The target was the DUF3572 domain-containing protein from Paracoccus.

Target sequence: MTNPTETARDIADRLMLHVLGDPELLSSLMGRSGITPDQLRALVNGPDIHGFILDFVAESDDRVMQCADATGISAAEIGHAARLLNRRD

Starting nanobody, numbered sequentially along the chain: QVQLVETGGGLVQPGGSLRLSCTASGFTFSDYHMNWVRQAPGKGLEWLSLIIALVDAKSYADSVKGRFTISRDNAKNTLYLQMNSLQPDDTAVYFCARSGPKVTPPLLLSIDHWGQGTQVTVSS

The two are predicted to dock like this:
């Protein structure tokens, strides 16, 4: 039985591919956070990537809707995943 | 002209390992997201893995997660797939594939160029 956290991580993975695989979104992510490509490359292999992506996507309603349209994940599911994975514990 | 040439296929025993290589030419390899896709006998195409340009973020189909590792060497214009713990149902033609400018689902539809494929046979 899939628990809500595992579903949220799957949603975060799919959003990660969309954000990192779109040059404009990738540029916005790096500009917003001040992260360099080398730092991001290190981050994508670690445990913090999902929260990092979800914070970026959830930053505005417009970005949530654009990501939802591109991925087929509903805005509600994105919002829920962001609340679950960005909760401490 | 864009060309993708796969090598490294062959016959392997169940539980064995193989490493596939794909040599790219005719485009700036380091700028492009790259994929591995397979087609089992009598079956459709199955997307396996993607590596994102620049940051090397990686994604895998559930069927191969934990057993296969995608990597690239931009200095050699080469994409790799390390395949471990191979099973008979991994038998297929394996294709190297280039994605277009954006990665959007379904991932197979984002592919704009294909290699000729290399046969992998896992004999029980």
């Amino acid at each position: 039985m899939t628990n809500p956290t595992e579903t949220a991580r799957d949603i975060a993975d799919r959003l990660m591919l969309h954000v990192l695989g779109d040059p404009e979104l990738l540029s916005s992510l790096m500009g917003r956070s001040g992260i360099t490509p080398d730092q991001l490359r290190a981050l994508v292999n670690g445990p913090d990537i999902h929260g990092f992506i979800l914070d970026f996507v959830a930053e505005s309603d417009d970005r949530v809707m654009q990501c939802a349209d591109a991925t087929g994940i509903s805005a509600a599911e994105i919002g829920h995943a962001a609340r679950l994975l960005n909760r401490r514990d | 002209q864009v060309q993708l040439v796969e090598t490294g296929g062959g016959l392997v025993q169940p539980g064995g390992s193989l490493r596939l290589s794909c040599t790219a030419s005719g485009f700036t390899f380091s700028d492009y997201h790259m994929n591995w896709v397979r087609q089992a006998p009598g079956k459709g195409l199955e997307w396996l893995s993607l590596i994102i340009a620049l940051v090397d973020a990686k994604s895998y189909a559930d069927s191969v997660k934990g057993r296969f590792t995608i990597s690239r060497d931009n200095a050699k214009n080469t994409l790799y797939l390390q395949m471990n713990s191979l099973q008979p149902d991994d038998t297929a033609v394996y294709f190297c594939a280039r994605s277009g400018p954006k990665v959007t689902p379904p991932l197979l539809l984002s592919i704009d160029h294909w290699g000729q494929g290399t046969q992998v046979t896992v004999s029980s």

All structures and outcomes described here were predicted by computation, and none was measured at the bench.

The first mutant, A57N+K102I, took the starting nanobody as its template. A57 in CDR2 lay against target V44, and K102 in CDR3 formed a salt bridge with target D22. The pair was expected to hurt greatly and was dropped. No reliable binding pose emerged. A polar amide beside a valine or the loss of a charge pair could have been responsible.

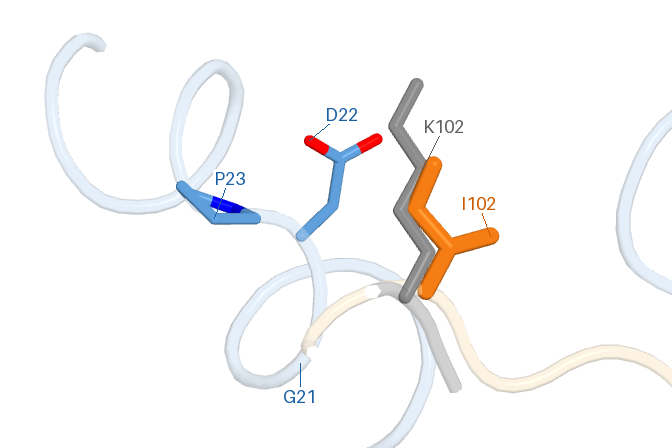
K102I laid onto the template's pose near target G21, D22 and P23, with the old side chain gray, the new one orange and target residues blue. Each close-up shows one of several predicted models, with close polar atoms joined by dashes; the description keeps to bonds found in a majority of the models.

P105L replaced a CDR3 proline that rested on target T71. This edit was expected to help, and the mutant became the template. The leucine kept the T71 contact, reached target R14 and made a backbone-to-backbone hydrogen bond with target A70. Unlike proline, leucine has a backbone NH to donate, so the gain probably reflected both main-chain pairing and a longer nonpolar side chain.

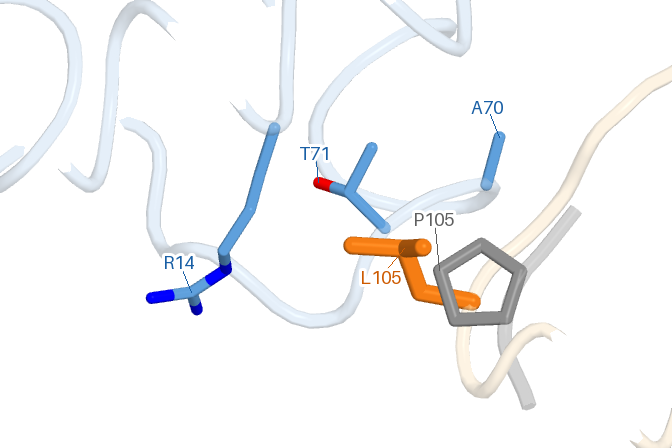
P105L beside target R14, A70 and T71.

L54H+S59N altered two CDR2 residues. L54 touched target P37 and hydrogen-bonded through its backbone to target R41, while S59 met target L17. The combination was expected to hurt, so the template stood. H54 retained the backbone bond and N59 still met L17, but the P37 contact disappeared, as did the salt bridge from binder K102 to target D22. The more polar histidine may have suited the proline ring less well than leucine did.

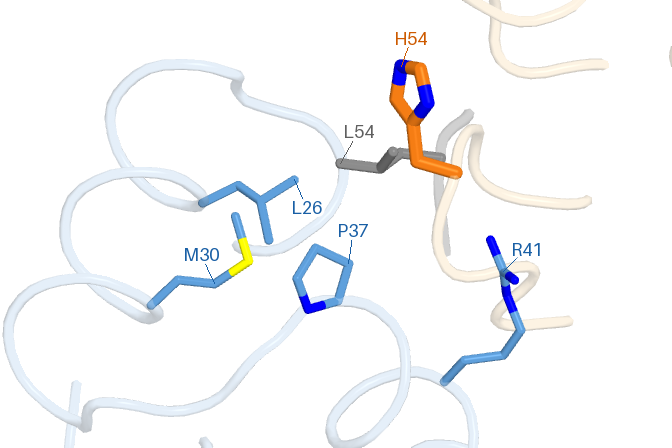
L54H with target L26, M30, P37 and R41.

In I52S+L105R, the edits fell on a CDR2 isoleucine that covered target L20 and G21 and on the leucine that engaged target R14, A70 and T71. They were expected to hurt severely and were not kept. The nanobody could not be placed with confidence. Serine would leave a hydrophobic patch less covered, and arginine would bring positive charge near target R14; either might explain the result.

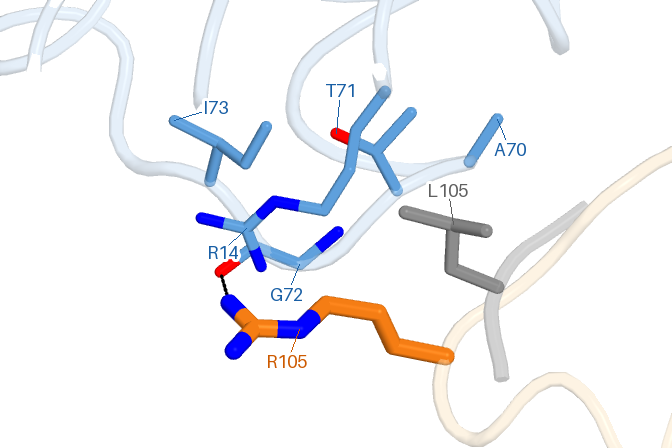
L105R near target R14, A70, T71, G72 and I73.

V55G removed a CDR2 side chain that sat against target L20 and L40. On its own, this edit was expected to hurt badly, and valine stayed. No dependable pose remained to inspect. Glycine probably gave up nonpolar packing between the two leucines and may also have loosened the loop.

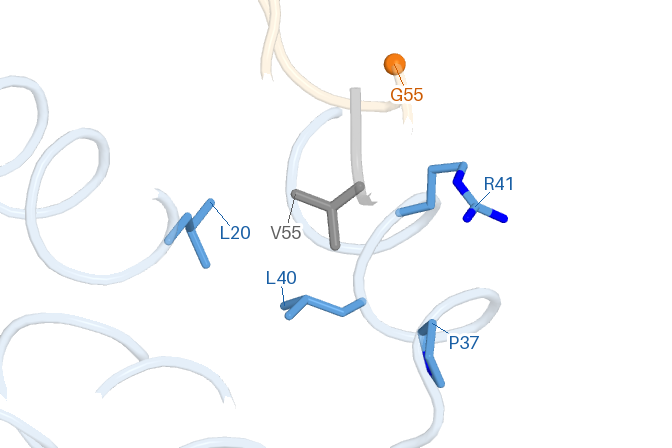
V55G laid onto the template's pose, with target L20, P37, L40 and R41.

A53P+L105P put proline at a CDR2 position with no consistent target contact and in place of the leucine adjoining target R14, A70 and T71. The two prolines were expected to do considerable harm and were discarded. The binding mode was uncertain. Reverting position 105 presumably surrendered the earlier gain, and P53 may additionally have strained CDR2.

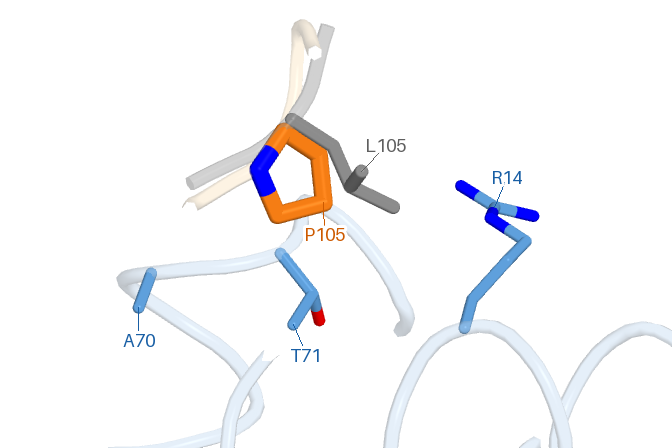
L105P alongside target R14, A70 and T71.

D56E+T104A involved D56 in CDR2, which had no stable partner, and T104 in CDR3, which grazed target A70. This mutant was expected neither to help nor to hurt, leaving the template as it was. E56 brushed target V44 and N45, while A104 made no lasting contact. Trading one marginal contact for another apparently mattered little.

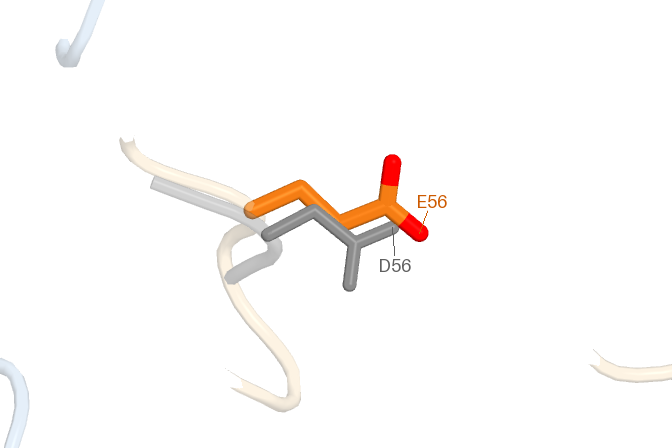
D56E, with no target residue near enough to be drawn.

T104Y placed a large aromatic ring where the threonine had only skimmed target A70. Essentially no effect was expected, and the edit was not adopted. The tyrosine found no steady hold on the target, which suggested that its added bulk was accommodated without being buried in the interface.

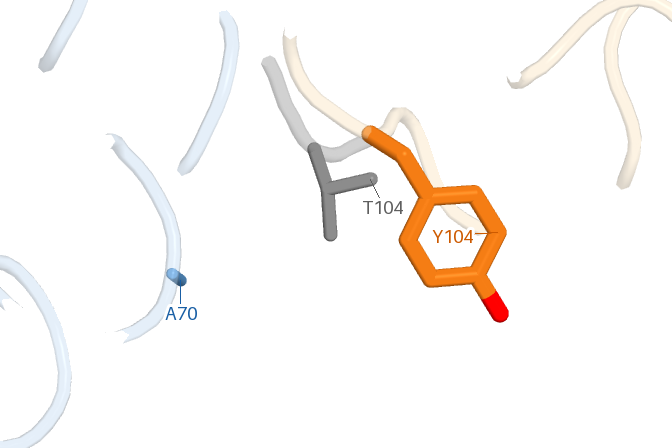
T104Y next to target A70.

A57Y+K102R enlarged an alanine that, in this template, lightly touched target L20, and exchanged the lysine paired with target D22. Together the edits were expected to help, and both entered the template. Y57 spread across target M16, L17, L20 and V44, and R102 preserved the salt bridge. Binder L50 and S59 lost contact with target L17, and binder V55 with target L20. The ring may have covered this hydrophobic patch better than several smaller contacts had, although neither edit was tested alone.

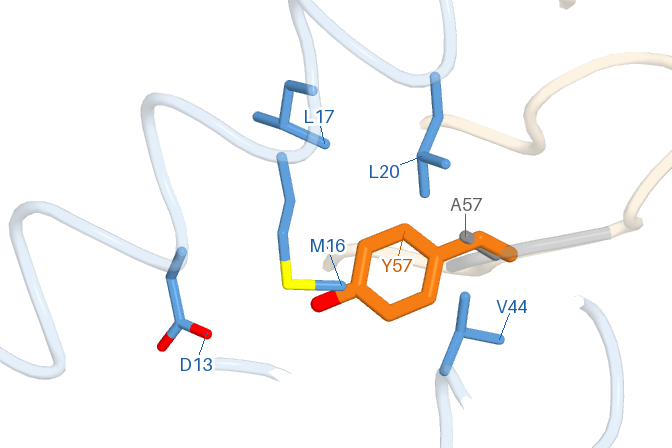
A57Y among target D13, M16, L17, L20 and V44.

V55A trimmed the valine that now lay against target L40 and R41. The truncation was expected to hurt greatly and was rejected. As with glycine, no trustworthy pose was obtained. A single methyl group seemed insufficient here, pointing to a need for the branched nonpolar bulk of valine.

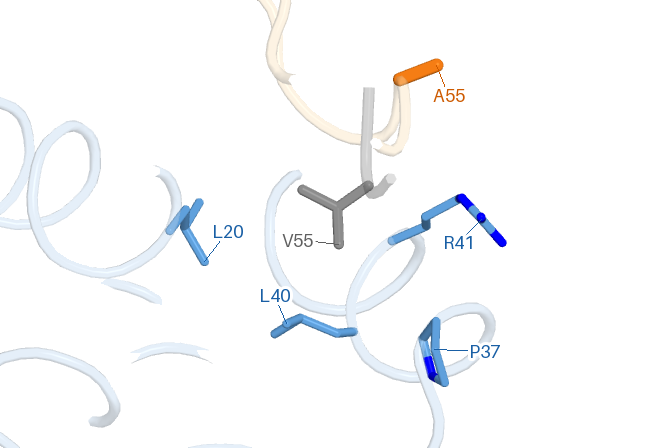
V55A superimposed on the template's pose, with target L20, P37, L40 and R41.

V55E+R102S changed that same valine, beside target L40 and R41, along with the arginine bridged to target D22. Severe harm was expected, and the template was retained. The complex had no well-defined arrangement. Although R41 offered a possible charge partner, glutamate probably fitted the largely nonpolar site poorly, and serine at binder position 102 could not form a salt bridge.

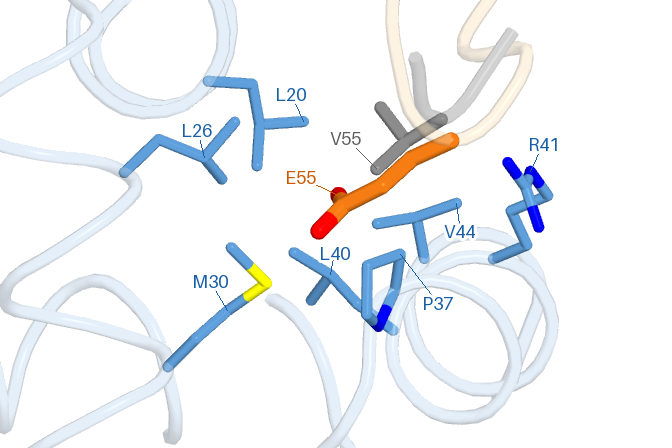
V55E laid onto the template's pose among target L20, L26, M30, P37, L40, R41 and V44.

L54K+Y57H replaced the leucine at target P37 and R41 and the tyrosine over target M16, L17, L20 and V44. These edits were expected to hurt by a wide margin and were set aside. The pose shifted. K54 kept the backbone bond to R41 but left P37, and H57 lost L17 while holding the rest of its patch. Both sites seemed to prefer more hydrophobic side chains, and the lysine may also have been repelled by R41.

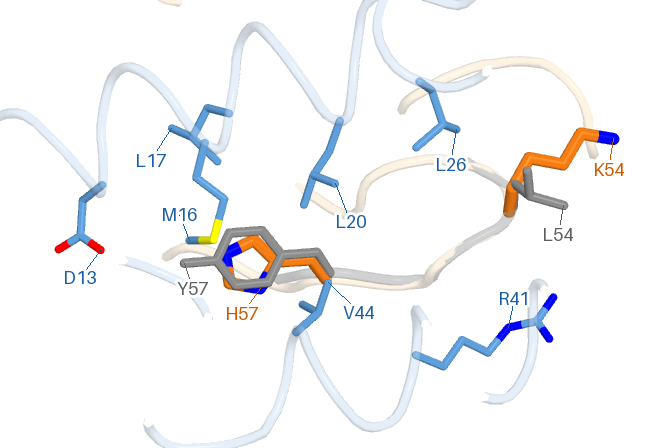
L54K+Y57H with target D13, M16, L17, L20, L26, R41 and V44.

Y57F+R102T took the hydroxyl off the ring covering target M16, L17, L20 and V44, and the charge off the partner of target D22. The expected effect was neutral, so Y57 and R102 remained. F57 covered the same residues, and T102 touched D22 and hydrogen-bonded to it. The ring thus appeared more important than its hydroxyl, and a hydrogen bond may have stood in for the salt bridge, unless the two edits offset each other.

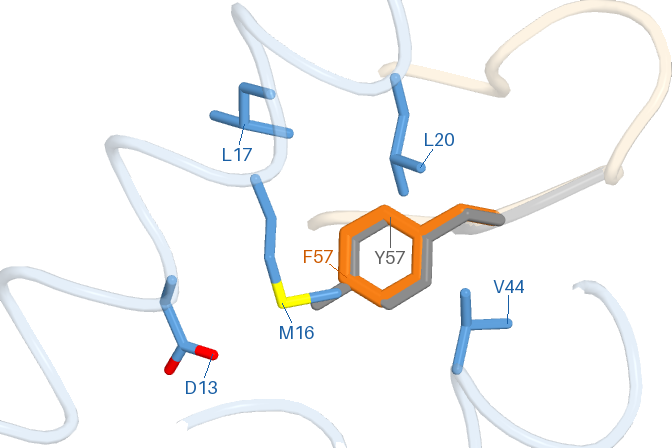
Y57F facing target D13, M16, L17, L20 and V44.

K58A+L105P altered a CDR2 lysine with no persistent target contact and the leucine at target R14, A70 and T71. The mutant was expected to hurt markedly and went no further. A58 stayed clear of the target, P105 only grazed A70, and binder V103 lost its backbone hydrogen bond to target H18. New contacts from binder L50, I52 and S59 to target L17 did not make up the difference. A weaker CDR3 grip was the likely cause.

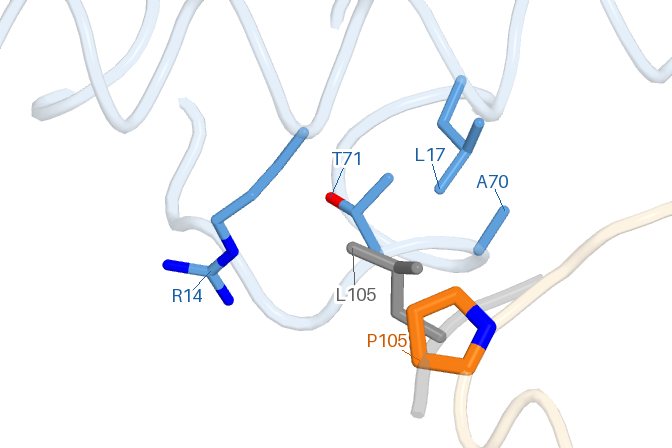
L105P with target R14, L17, A70 and T71.

R102K+L105P restored two starting residues, replacing the arginine at target D22 and the leucine at target R14, A70 and T71. Reverting both was expected to hurt heavily, and the template was unchanged. K102 maintained the salt bridge, but P105 scarcely reached A70. Binder V103 and L107 came away from target L17, and V103 lost its bond to target H18, though binder S59 regained L17. The pattern again suggested that proline disturbed the neighbouring stretch of CDR3.

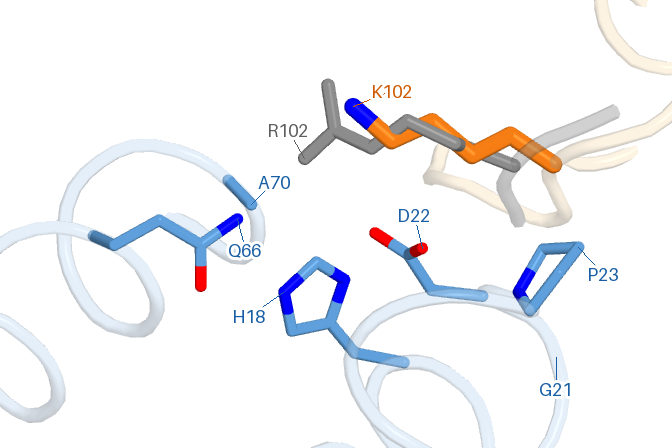
R102K near target H18, G21, D22, P23, Q66 and A70.

Y32R+T104I changed a CDR1 tyrosine without a regular target contact and the threonine that by now rested on target A70. The pair was expected to help, and both edits were kept. R32 made no steady contact, and I104 lay on A70 as threonine had, so the contacts did not explain the gain. Isoleucine may have matched the alanine's methyl group better, but its contribution could not be separated from that of R32.

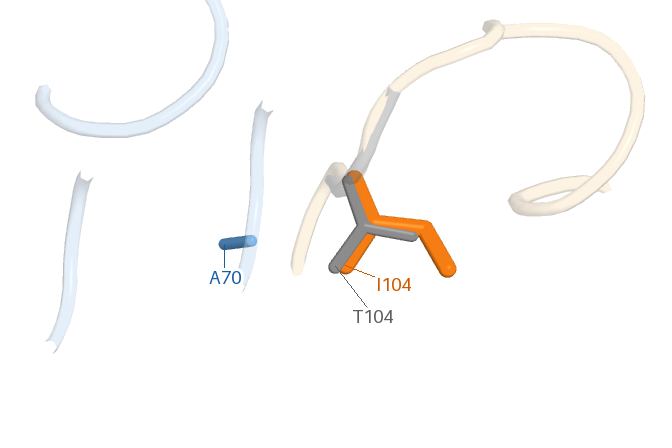
T104I beside target A70.

The best design overall carried Y32R+A57Y+K102R+T104I+P105L. Relative to the starting nanobody, these edits were expected to help greatly, although confidence in the predicted interface was moderate.

Final sequence: QVQLVETGGGLVQPGGSLRLSCTASGFTFSDRHMNWVRQAPGKGLEWLSLIIALVDYKSYADSVKGRFTISRDNAKNTLYLQMNSLQPDDTAVYFCARSGPRVILPLLLSIDHWGQGTQVTVSS

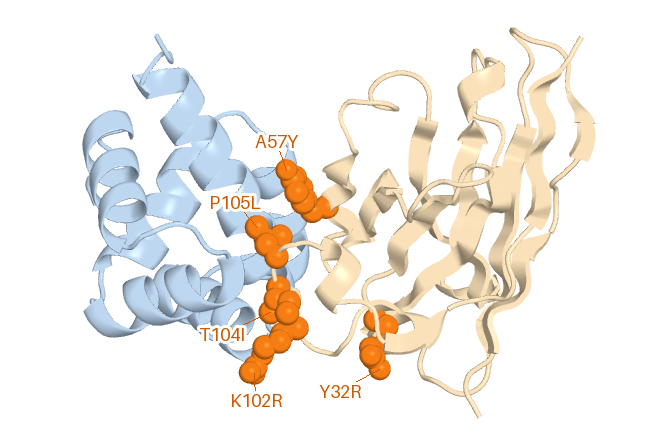
The whole final complex, with the target pale blue, the binder pale orange and the side chains that differ from the start as orange spheres.

Overall, the predictions favored a binder that covered the target's nonpolar helical surface with CDR2 and secured CDR3 through both packing and backbone hydrogen bonds. In CDR2, this meant aliphatic residues at 52, 54 and 55, against target L20, P37 and L40 respectively, and tyrosine or phenylalanine at 57 over target M16, L17, L20 and V44. In CDR3, it meant leucine at 105 against target R14 and T71, with its backbone bonded to target A70, and a residue at 102 able to form a salt bridge or hydrogen bond with target D22. Binder H33, V103 and L107 supplied further contacts around target L17, H18 and G21 but were never varied. Binder positions 56 and 104 appeared tolerant, and R32 and I104 were favored as a pair.

The predictions most clearly disfavored shrinking binder V55 or placing proline at 105, both supported by single edits. On the less direct evidence of paired edits, they also argued against strongly polar or charged side chains at binder positions 52, 54, 55, 57 and 105.